Editing a minibinder against a TrkA family protein

The target is a TrkA family protein from Actinomycetes, possibly a single domain of it.

Target sequence: MTTEIGTPARVLLVGKRVRVLDELGTALRAVGMVVREETDVDRATTGIDGASVDVLALGRTFTGSKRDRIVTALRAQNPRLKVVEGLAPIPELMVAQVREAVGTPDRDNRIVGAAAYERGDNSIVLILRRAANLDVTLYRLDPMYRVHRLEAFTGPLGPGKQRLPLGRRVGRGERFLVVQADQETTVHPLG

Starting binder: SSEEEDEIIRLALEVLNSDESNLDDYFDKIQKKYFKYVKRVKRKGIKYSKKGKETLRLFRLIAL

Co-folded model of the target and the binder:
């Protein structure tokens, strides 16, 4: 079950990079979400009522038993809790990850079924299950952790395999695609 | 160099194992070493070794 229309998503951000948490929290609040930031995973595990949280967003330092404990504790109080593992310190990307978690159908029922970057012809390839109006943004985090943003496509596309040529070379680094297809947000790490 | 990679890996692992609630200052110290290393590899035009790739991976983990 997705969050009902008109109800702001309630997000618990957990991480140890305080400046990053502040930036991410600011971006989430700017789009109308209710955000709690927590740097102490044990305090978050015992001191926060999971029934008050729709999305748990975790920094990448929380793996293994620490991750499992907080996820288990909050899900005991809210079985519908969504868990998002942050992909990068990019505020727009975190917003998209949360929107995907709370508002986009399960994988088999999504407009965008697949996304890839084909380096050989410098193109984004999307597989659409049905026609939609798309807004496609490519984020690249370079090895110096600078964020590069490219609006790759805006407009209607039909079903099937769709190729979106990029107008300029995409440099080195980690790449992430955010696709808004009608009312659906999907996030695709492209490597 | 191998020594740079070893130092960054060691520091990143300390961050990953830390119980501290705010790692910004610790991260800043590692980031300074990491950026110097990345700039040097780029300037020399060489490919990352296996240990170099591990250095990049670990820094990514602690950046968020």
């Amino acid at each position: 079950m997705t969050t009902e229309i008109g109800t702001p998503a309630r997000v618990l951000l957990v991480g140890k990079r305080v400046r990053v948490l502040d930036e991410l929290g600011t971006a989430l609040r700017a789009v109308g979400m209710v955000v709690r930031e927590e740097t102490d995973v044990d305090r978050a595990t015992t001191g926060i009522d999971g029934a008050s949280v729709d999305v748990l967003a975790l920094g990448r330092t929380f793996t293994g038993s620490k991750r499992d404990r907080i996820v288990t504790a909050l899900r005991a109080q809210n079985p519908r809790l969504k868990v998002v593992e942050g992909l990068a310190p990019i505020p727009e990307l975190m917003v998209a990850q949360v929107r995907e978690a709370v508002g986009t159908p399960d994988r088999d029922n999504r407009i965008v079924g697949a996304a890839a970057y084909e380096r050989g012809d410098n193109s984004i390839v999307l597989i659409l299950r049905r026609a939609a109006n798309l807004d496609v943004t490519l984020y690249r985090l370079d090895p110096m952790y600078r964020v590069h943003r490219l609006e790759a496509f805006t407009g209607p596309l039909g079903p099937g395999k769709q190729r979106l040529p990029l107008g300029r070379r995409v440099g080195r680094g980690e790449r992430f695609l955010v696709v808004q297809a009608d009312q659906e947000t999907t996030v695709h790490p492209l490597g | 160099s191998s020594e740079e990679e070893d130092e960054i890996i060691r520091l990143a692992l300390e961050v990953l194992n830390s119980d501290e609630s705010n790692l910004d200052d610790y991260f800043d110290k590692i980031q300074k070493k990491y950026f110097k290393y990345v700039k040097r590899v780029k300037r020399k035009g060489i490919k990352y070794s296996k240990k170099g790739k591990e250095t990049l991976r670990l820094f990514r983990l602690i950046a968020l």

Every structure and binding outcome here comes from computation, not from experiment.

Problem. In the starting binder, loop residue Ser21 rests against target Thr39, and the C-terminal Leu64 lies against target Arg60 and Gly86 through Pro89. Would S21D+L64M be a predicted gain or loss for binding?

Solution. Neither, so the start remains the working design. Asp21 sits near the like charge of target Asp40, while Met64 keeps its predecessor's neighbors except target Leu87. That patch seems to accept either greasy side chain.

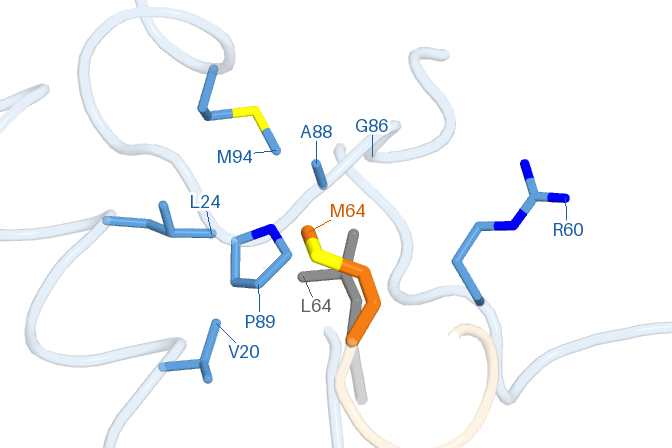
L64M, with the old side chain gray, the new one orange, and target residues including Arg60, Gly86, Ala88 and Pro89 blue. These views use one predicted model apiece and draw its polar contacts as dashes; the description keeps to bonds found in a majority of the models.

Problem. Binder Asp19, in the loop, forms a salt bridge with target Lys66, and Leu61, in helix 3, leans on target Arg60. Does D19Y+L61D strengthen predicted binding?

Solution. No, it becomes far weaker, and the variant cannot be placed reliably on the target. Losing the charge pair or putting a charge in place of leucine could be responsible.

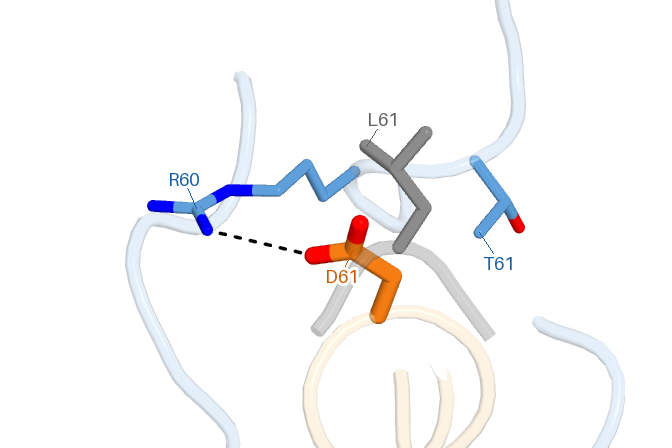
L61D beside target Arg60 and Thr61.

Problem. Binder Phe27, in helix 2, lies against target Arg17, and Phe59, in helix 3, against target Tyr145. Is F27L+F59I bad news for predicted binding?

Solution. Yes, it suffers badly, and no dependable binding arrangement emerges. Flat rings can stack against arginine and tyrosine, which smaller branched side chains may fail to imitate. Either edit could be the cause.

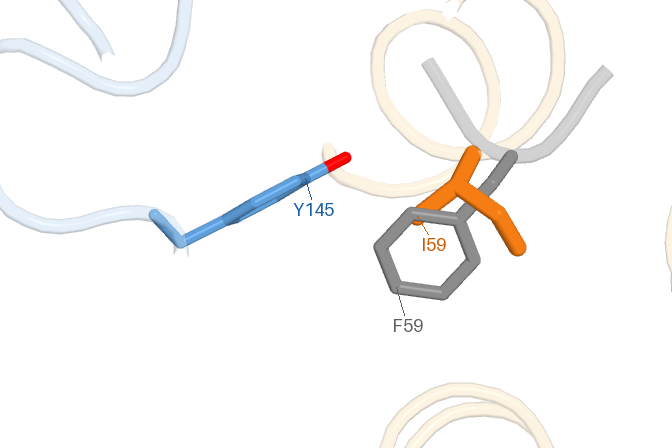
F59I beside target Tyr145.

Problem. Binder Ser21 touches target Thr39. In helix 2, Phe35 touches target Met144, and Lys42 sits near the like charge of target Arg146. S21D+F35R+K42E: keep or toss, on predicted binding?

Solution. Keep; it improves, and this becomes the working design. Asp21 pairs with target Arg43, although target Asp40 is close. Arg35 still touches target Met144 and hydrogen-bonds to its backbone. Glu42 meets target Pro143 and pairs with target Arg172. Trading repulsion for attraction at position 42 is a plausible contributor, though no edit is isolated.

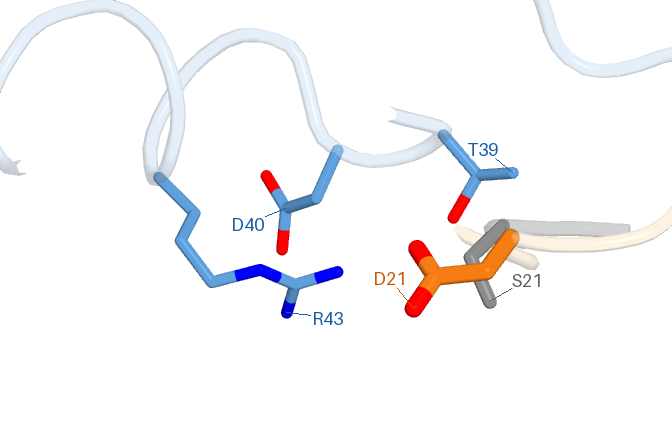
S21D with target Thr39, Asp40 and Arg43.

Problem. Binder Glu20, in the loop, grazes target Lys16. In helix 2, Asp28 pairs with target Arg19, and Val38 nestles against target Pro143 and Met144. Would E20M+D28W+V38F be a predicted gain or loss?

Solution. A large loss, with no trustworthy model of the complex. The variant removes acids facing a basic surface and adds bulky rings, so lost attraction and crowding are both possible.

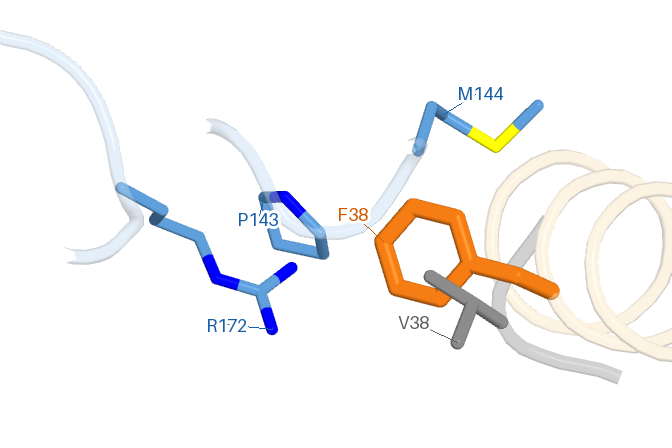
V38F with target Pro143, Met144 and Arg172.

Problem. Binder Asp24, in helix 2, forms salt bridges with target Arg17 and Arg19 and hydrogen-bonds to the backbone of target Val18 and Arg19. In helix 3, Arg60 pairs with target Glu174, and Leu61 brushes target Arg60 and Thr61. Does D24W+R60K+L61Q strengthen predicted binding?

Solution. No, it weakens sharply, and the binder's placement becomes uncertain. Asp24 is the leading suspect, since tryptophan cannot reproduce a small carboxylate's hold on both arginines and backbone.

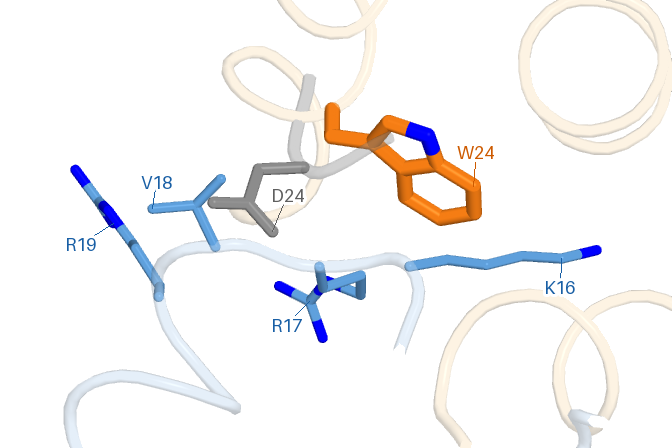
D24W with target Lys16, Arg17, Val18 and Arg19.

Problem. Binder Glu20 skims target Lys16, Glu42 touches target Pro143 and pairs with target Arg172, and Arg60 pairs with target Glu174. Is E20S+E42L+R60L bad news for predicted binding?

Solution. Yes, it drops steeply, leaving no credible bound structure. Leucine cannot form either salt bridge, which may deprive the binder of its charge match to this side of the target.

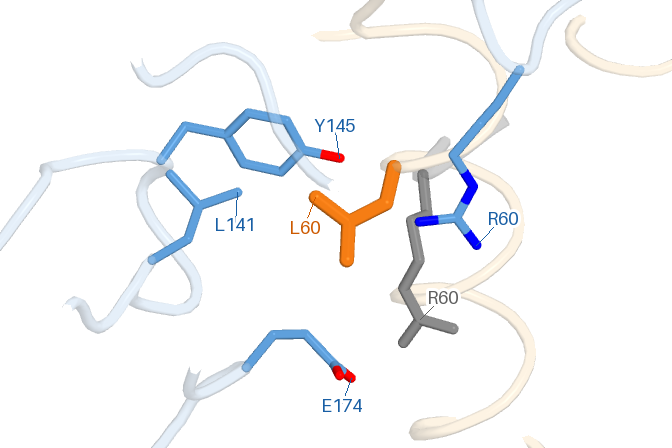
R60L with target Arg60, Leu141, Tyr145 and Glu174.

Problem. Binder Arg35 touches target Met144 and bonds to its backbone, while Glu42 and Arg60 pair with target Arg172 and Glu174, respectively. R35M+E42Q+R60K: keep or toss, on predicted binding?

Solution. Toss; it worsens. Met35 keeps the contact without the hydrogen bond, and Gln42 loses its salt bridge and only grazes target Pro143. Lys60 still pairs with target Glu174, but lies near target Arg60. Binder Asp21 also loses target Arg43. The missing charge pairs are a plausible cause.

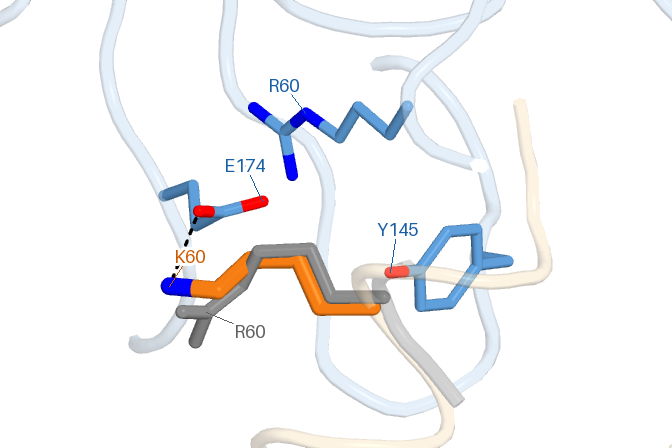
R60K with target Arg60, Tyr145 and Glu174.

Problem. In helix 3, binder Thr55 has no lasting target contact, and Phe59 rests against target Tyr145. Would T55I+F59Y be a predicted gain or loss?

Solution. A gain, and the working design takes both edits. Tyr59 keeps the aromatic contact, and Ile55 stays clear of the target. Elsewhere, backbone bonding to target Lys16 shifts from binder Leu23 to Val15 and Leu16. Binder Asp19 regains target Lys66, while Asp24 loses target Arg17. The contacts offer no clear explanation for the gain.

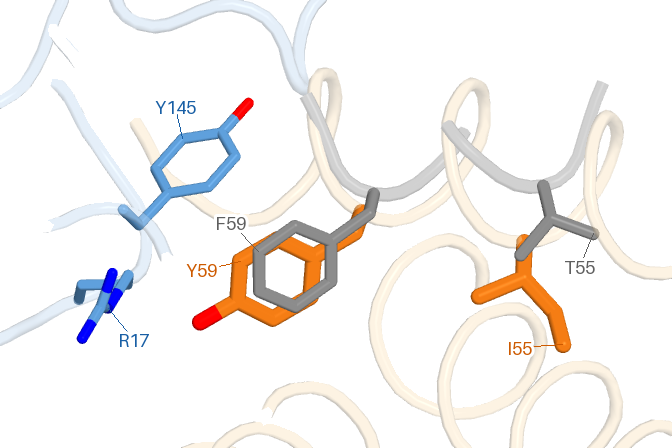
F59Y and T55I with target Arg17 and Tyr145.

Problem. Binder Ile46, in a loop, makes no persistent target contact, and Leu64 covers target Gly86 through Pro89. Does I46E+L64M strengthen predicted binding?

Solution. No, it stays about the same, and the working design is unchanged. Glu46 remains off the interface, and Met64 touches target Gly86, Ala88 and Pro89. The nonpolar contact is largely preserved, which probably accounts for the tie.

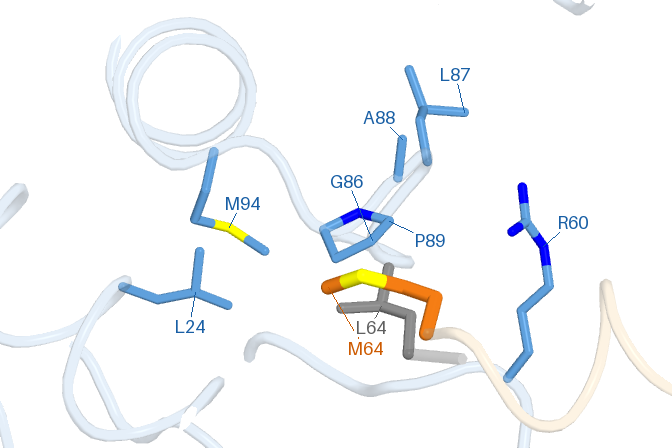
L64M with target residues including Gly86, Leu87, Ala88 and Pro89.

Problem. Binder Leu13, in helix 1, and Glu54, in helix 3, have no regular target partners, while Leu64 lies along target Gly86 through Pro89. Is L13K+E54K+L64M bad news for predicted binding?

Solution. No, it is neutral, and the edits are not adopted. Neither lysine engages the target, and Met64 sits as before. Binder Asp19 loses its salt bridge to target Lys66, suggesting that this pair is dispensable.

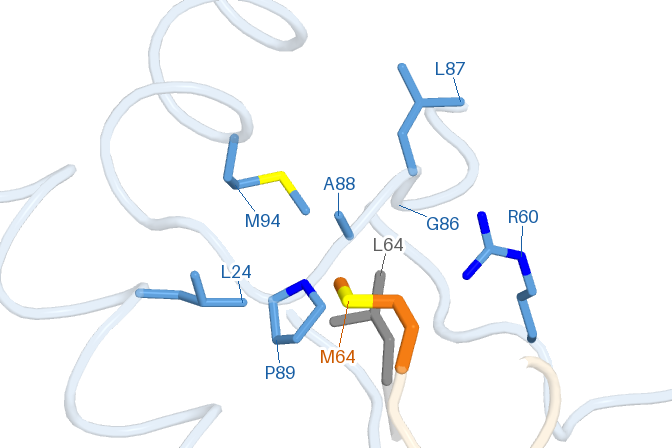
L64M with target residues including Leu24, Gly86, Pro89 and Met94.

Problem. Binder Lys39, in helix 2, touches target Met144. Binder Arg60 pairs with target Glu174 while lying close to the target's own Arg60. K39R+R60F: keep or toss, on predicted binding?

Solution. Toss; it declines. Arg39 keeps the methionine contact. Phe60 rests against target Arg60 but no longer engages target Glu174. The salt bridge may be worth more than relief from the neighboring positive charge.

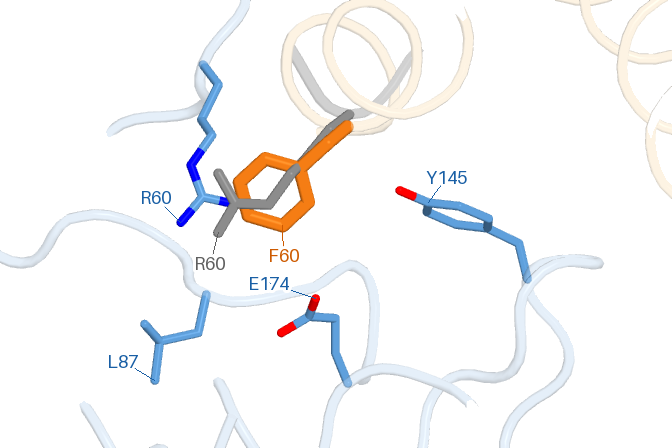
R60F with target Arg60, Leu87, Tyr145 and Glu174.

Problem. Binder Gln31, in helix 2, just reaches target Arg17, and binder Arg60 sits between its partner, target Glu174, and target Arg60. Would Q31W+R60E be a predicted gain or loss?

Solution. A large loss. Trp31 finds target Met144 and Tyr145. Glu60 pairs with target Arg60 and makes a backbone hydrogen bond with target Tyr145, but now faces the like charge of target Glu174. That repulsion may outweigh the new contacts, though the bulky tryptophan could share the blame.

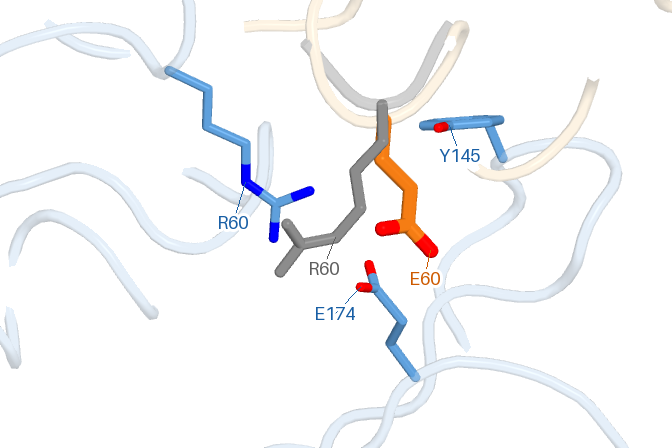
R60E with target Arg60, Tyr145 and Glu174.

Problem. Binder Asn17, in helix 1, and Glu54 lack steady target contacts, and Leu64 rests on target Gly86 through Pro89. Does N17D+E54K+L64M strengthen predicted binding?

Solution. No, it is about level, so the working design stands. Asp17 and Lys54 find no partners. Met64 keeps its usual patch and adds a backbone-to-backbone hydrogen bond with target Arg60. These charge changes away from the contact surface appear to matter little.

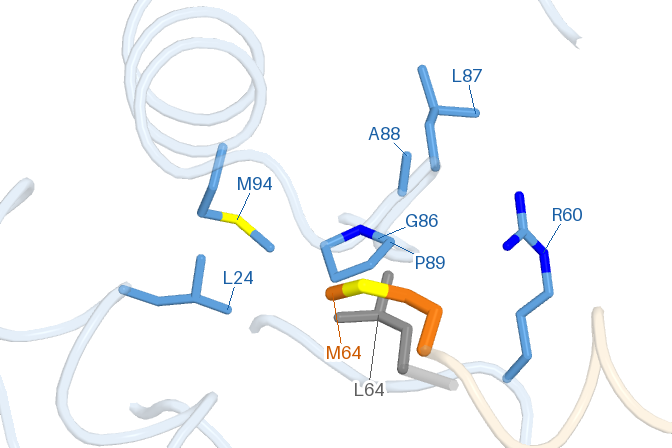
L64M with target residues including Arg60, Gly86, Ala88 and Pro89.

Problem. Binder Phe27 lies against target Lys16 and Arg17, Asp28 pairs with target Arg19, and Leu61 brushes target Arg60 and Thr61. Is F27L+D28R+L61M bad news for predicted binding?

Solution. Yes, it falls a long way. Leu27 retains only target Arg17, and Met61 makes the same faint contacts as leucine. Arg28 puts a positive charge beside target Arg19, which also loses its salt bridge to binder Asp24. The charge reversal probably disrupts this acidic grip, and the missing ring may add to the cost.

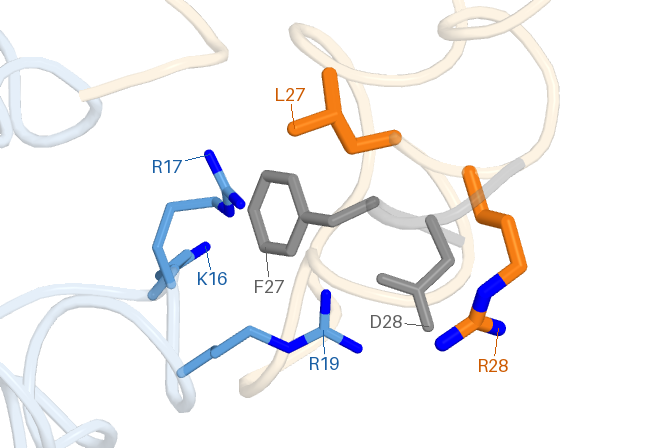
F27L and D28R with target Lys16, Arg17 and Arg19.

Problem. Binder Ser18, in the loop, makes a backbone hydrogen bond with target Lys16. Phe27 lies against target Lys16 and Arg17, and Glu42 touches target Pro143 and pairs with target Arg172. S18D+F27D+E42G: keep or toss, on predicted binding?

Solution. Toss; it is far worse, and the complex cannot be modelled with confidence. Despite its basic neighbors, position 27 may need a ring more than an acid. Glycine at 42 also removes a salt bridge and could loosen helix 2.

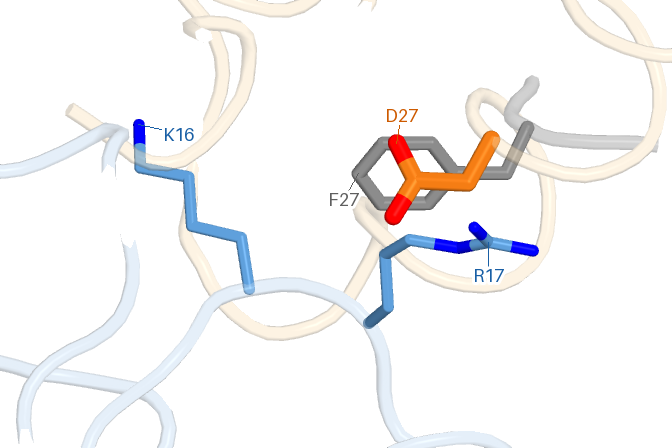
F27D with target Lys16 and Arg17, the variant overlaid on the working design's pose.

Problem. Binder Val15, in helix 1, makes a backbone hydrogen bond with target Lys16. Arg35 touches target Met144 and bonds to the backbone there and at target Tyr145. Leu64 covers target Gly86 through Pro89. Would V15A+R35I+L64M be a predicted gain or loss?

Solution. A gain, making this the working design. Ala15 has no steady target contact, Ile35 sits against target Met144, and Met64 occupies its familiar patch. Binder Glu20 gains a backbone bond with target Lys16, and Asp21 settles against target Thr39 and Asp40. Arginine's hydrogen bonds at 35 seem unnecessary. Since variants with L64M were previously neutral, the other edits are likelier contributors, but the contacts do not settle it.

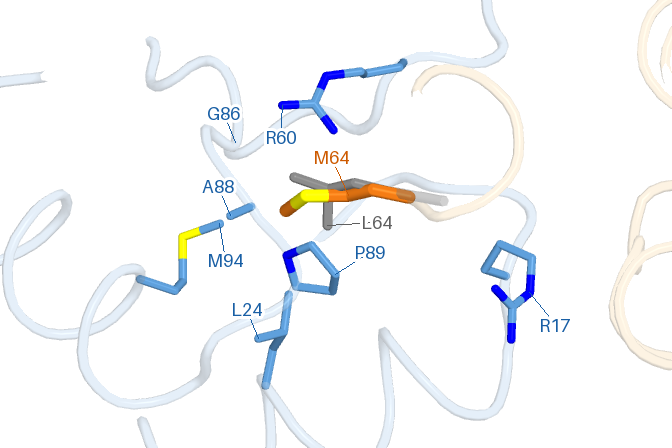
L64M with target residues including Arg17, Gly86, Ala88 and Pro89.

Problem. Binder Arg60 pairs with target Glu174 and contacts target Arg60. Ala63, in helix 3, touches target Tyr145 and makes a backbone bond with target Arg17. Met64 rests on target Gly86, Ala88 and Pro89. Does R60L+A63V+M64Q strengthen predicted binding?

Solution. No, it is much weaker. Leu60 moves against target Tyr145 and gives up the salt bridge. Val63 exchanges alanine's contacts for target Pro89. Gln64 touches target Arg60, Ala88 and Pro89 and bonds to the backbone of target Leu87. The lost charge pair and a larger residue at 63 may unseat the end of the helix.

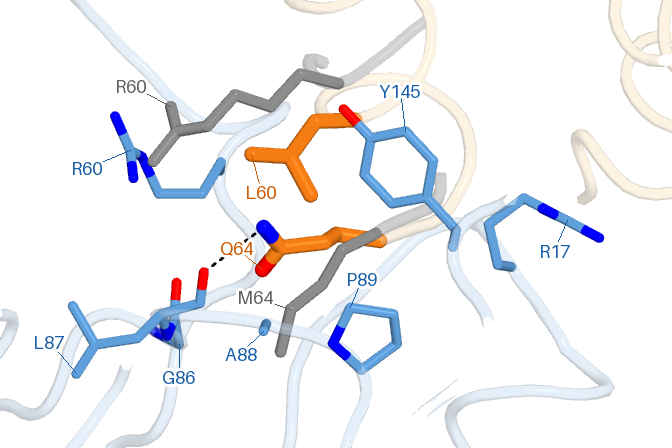
M64Q and R60L with target residues including Arg60, Leu87, Pro89 and Tyr145.

The best design overall carries V15A+S21D+F35I+K42E+T55I+F59Y+L64M relative to the start. It is predicted to bind far better, with a confidently modelled interface.

Final binder: SSEEEDEIIRLALEALNSDEDNLDDYFDKIQKKYIKYVKRVERKGIKYSKKGKEILRLYRLIAM

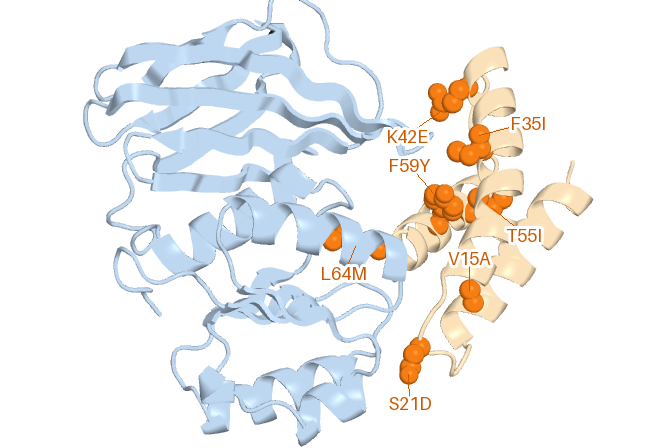
The final complex, with the target pale blue, the binder pale orange, and side chains that differ from the start as orange spheres.

The predictions favor a binder that meets the target's basic stretch, Lys16 to Arg19, with acids at binder positions 24 and 28, an aromatic ring at 27, and backbone hydrogen bonds from the preceding loop. Around target Pro143 to Tyr145, they favor compact nonpolar residues such as binder Ile35, Val38 and Ala63, along with the rings of Tyr34 and Tyr59. Binder Glu42 and Arg60 supply the charge partners for target Arg172 and Glu174, and either leucine or methionine at 64 suits the patch around target Pro89.

The changes to avoid are removing or reversing those paired charges, stripping the rings from binder positions 27 and 59, and putting bulky rings at 24, 28 or 38. Every variant that replaced binder Arg60 was predicted to bind worse, even with lysine there. Because the edits always came in groups, each of these preferences remains an inference.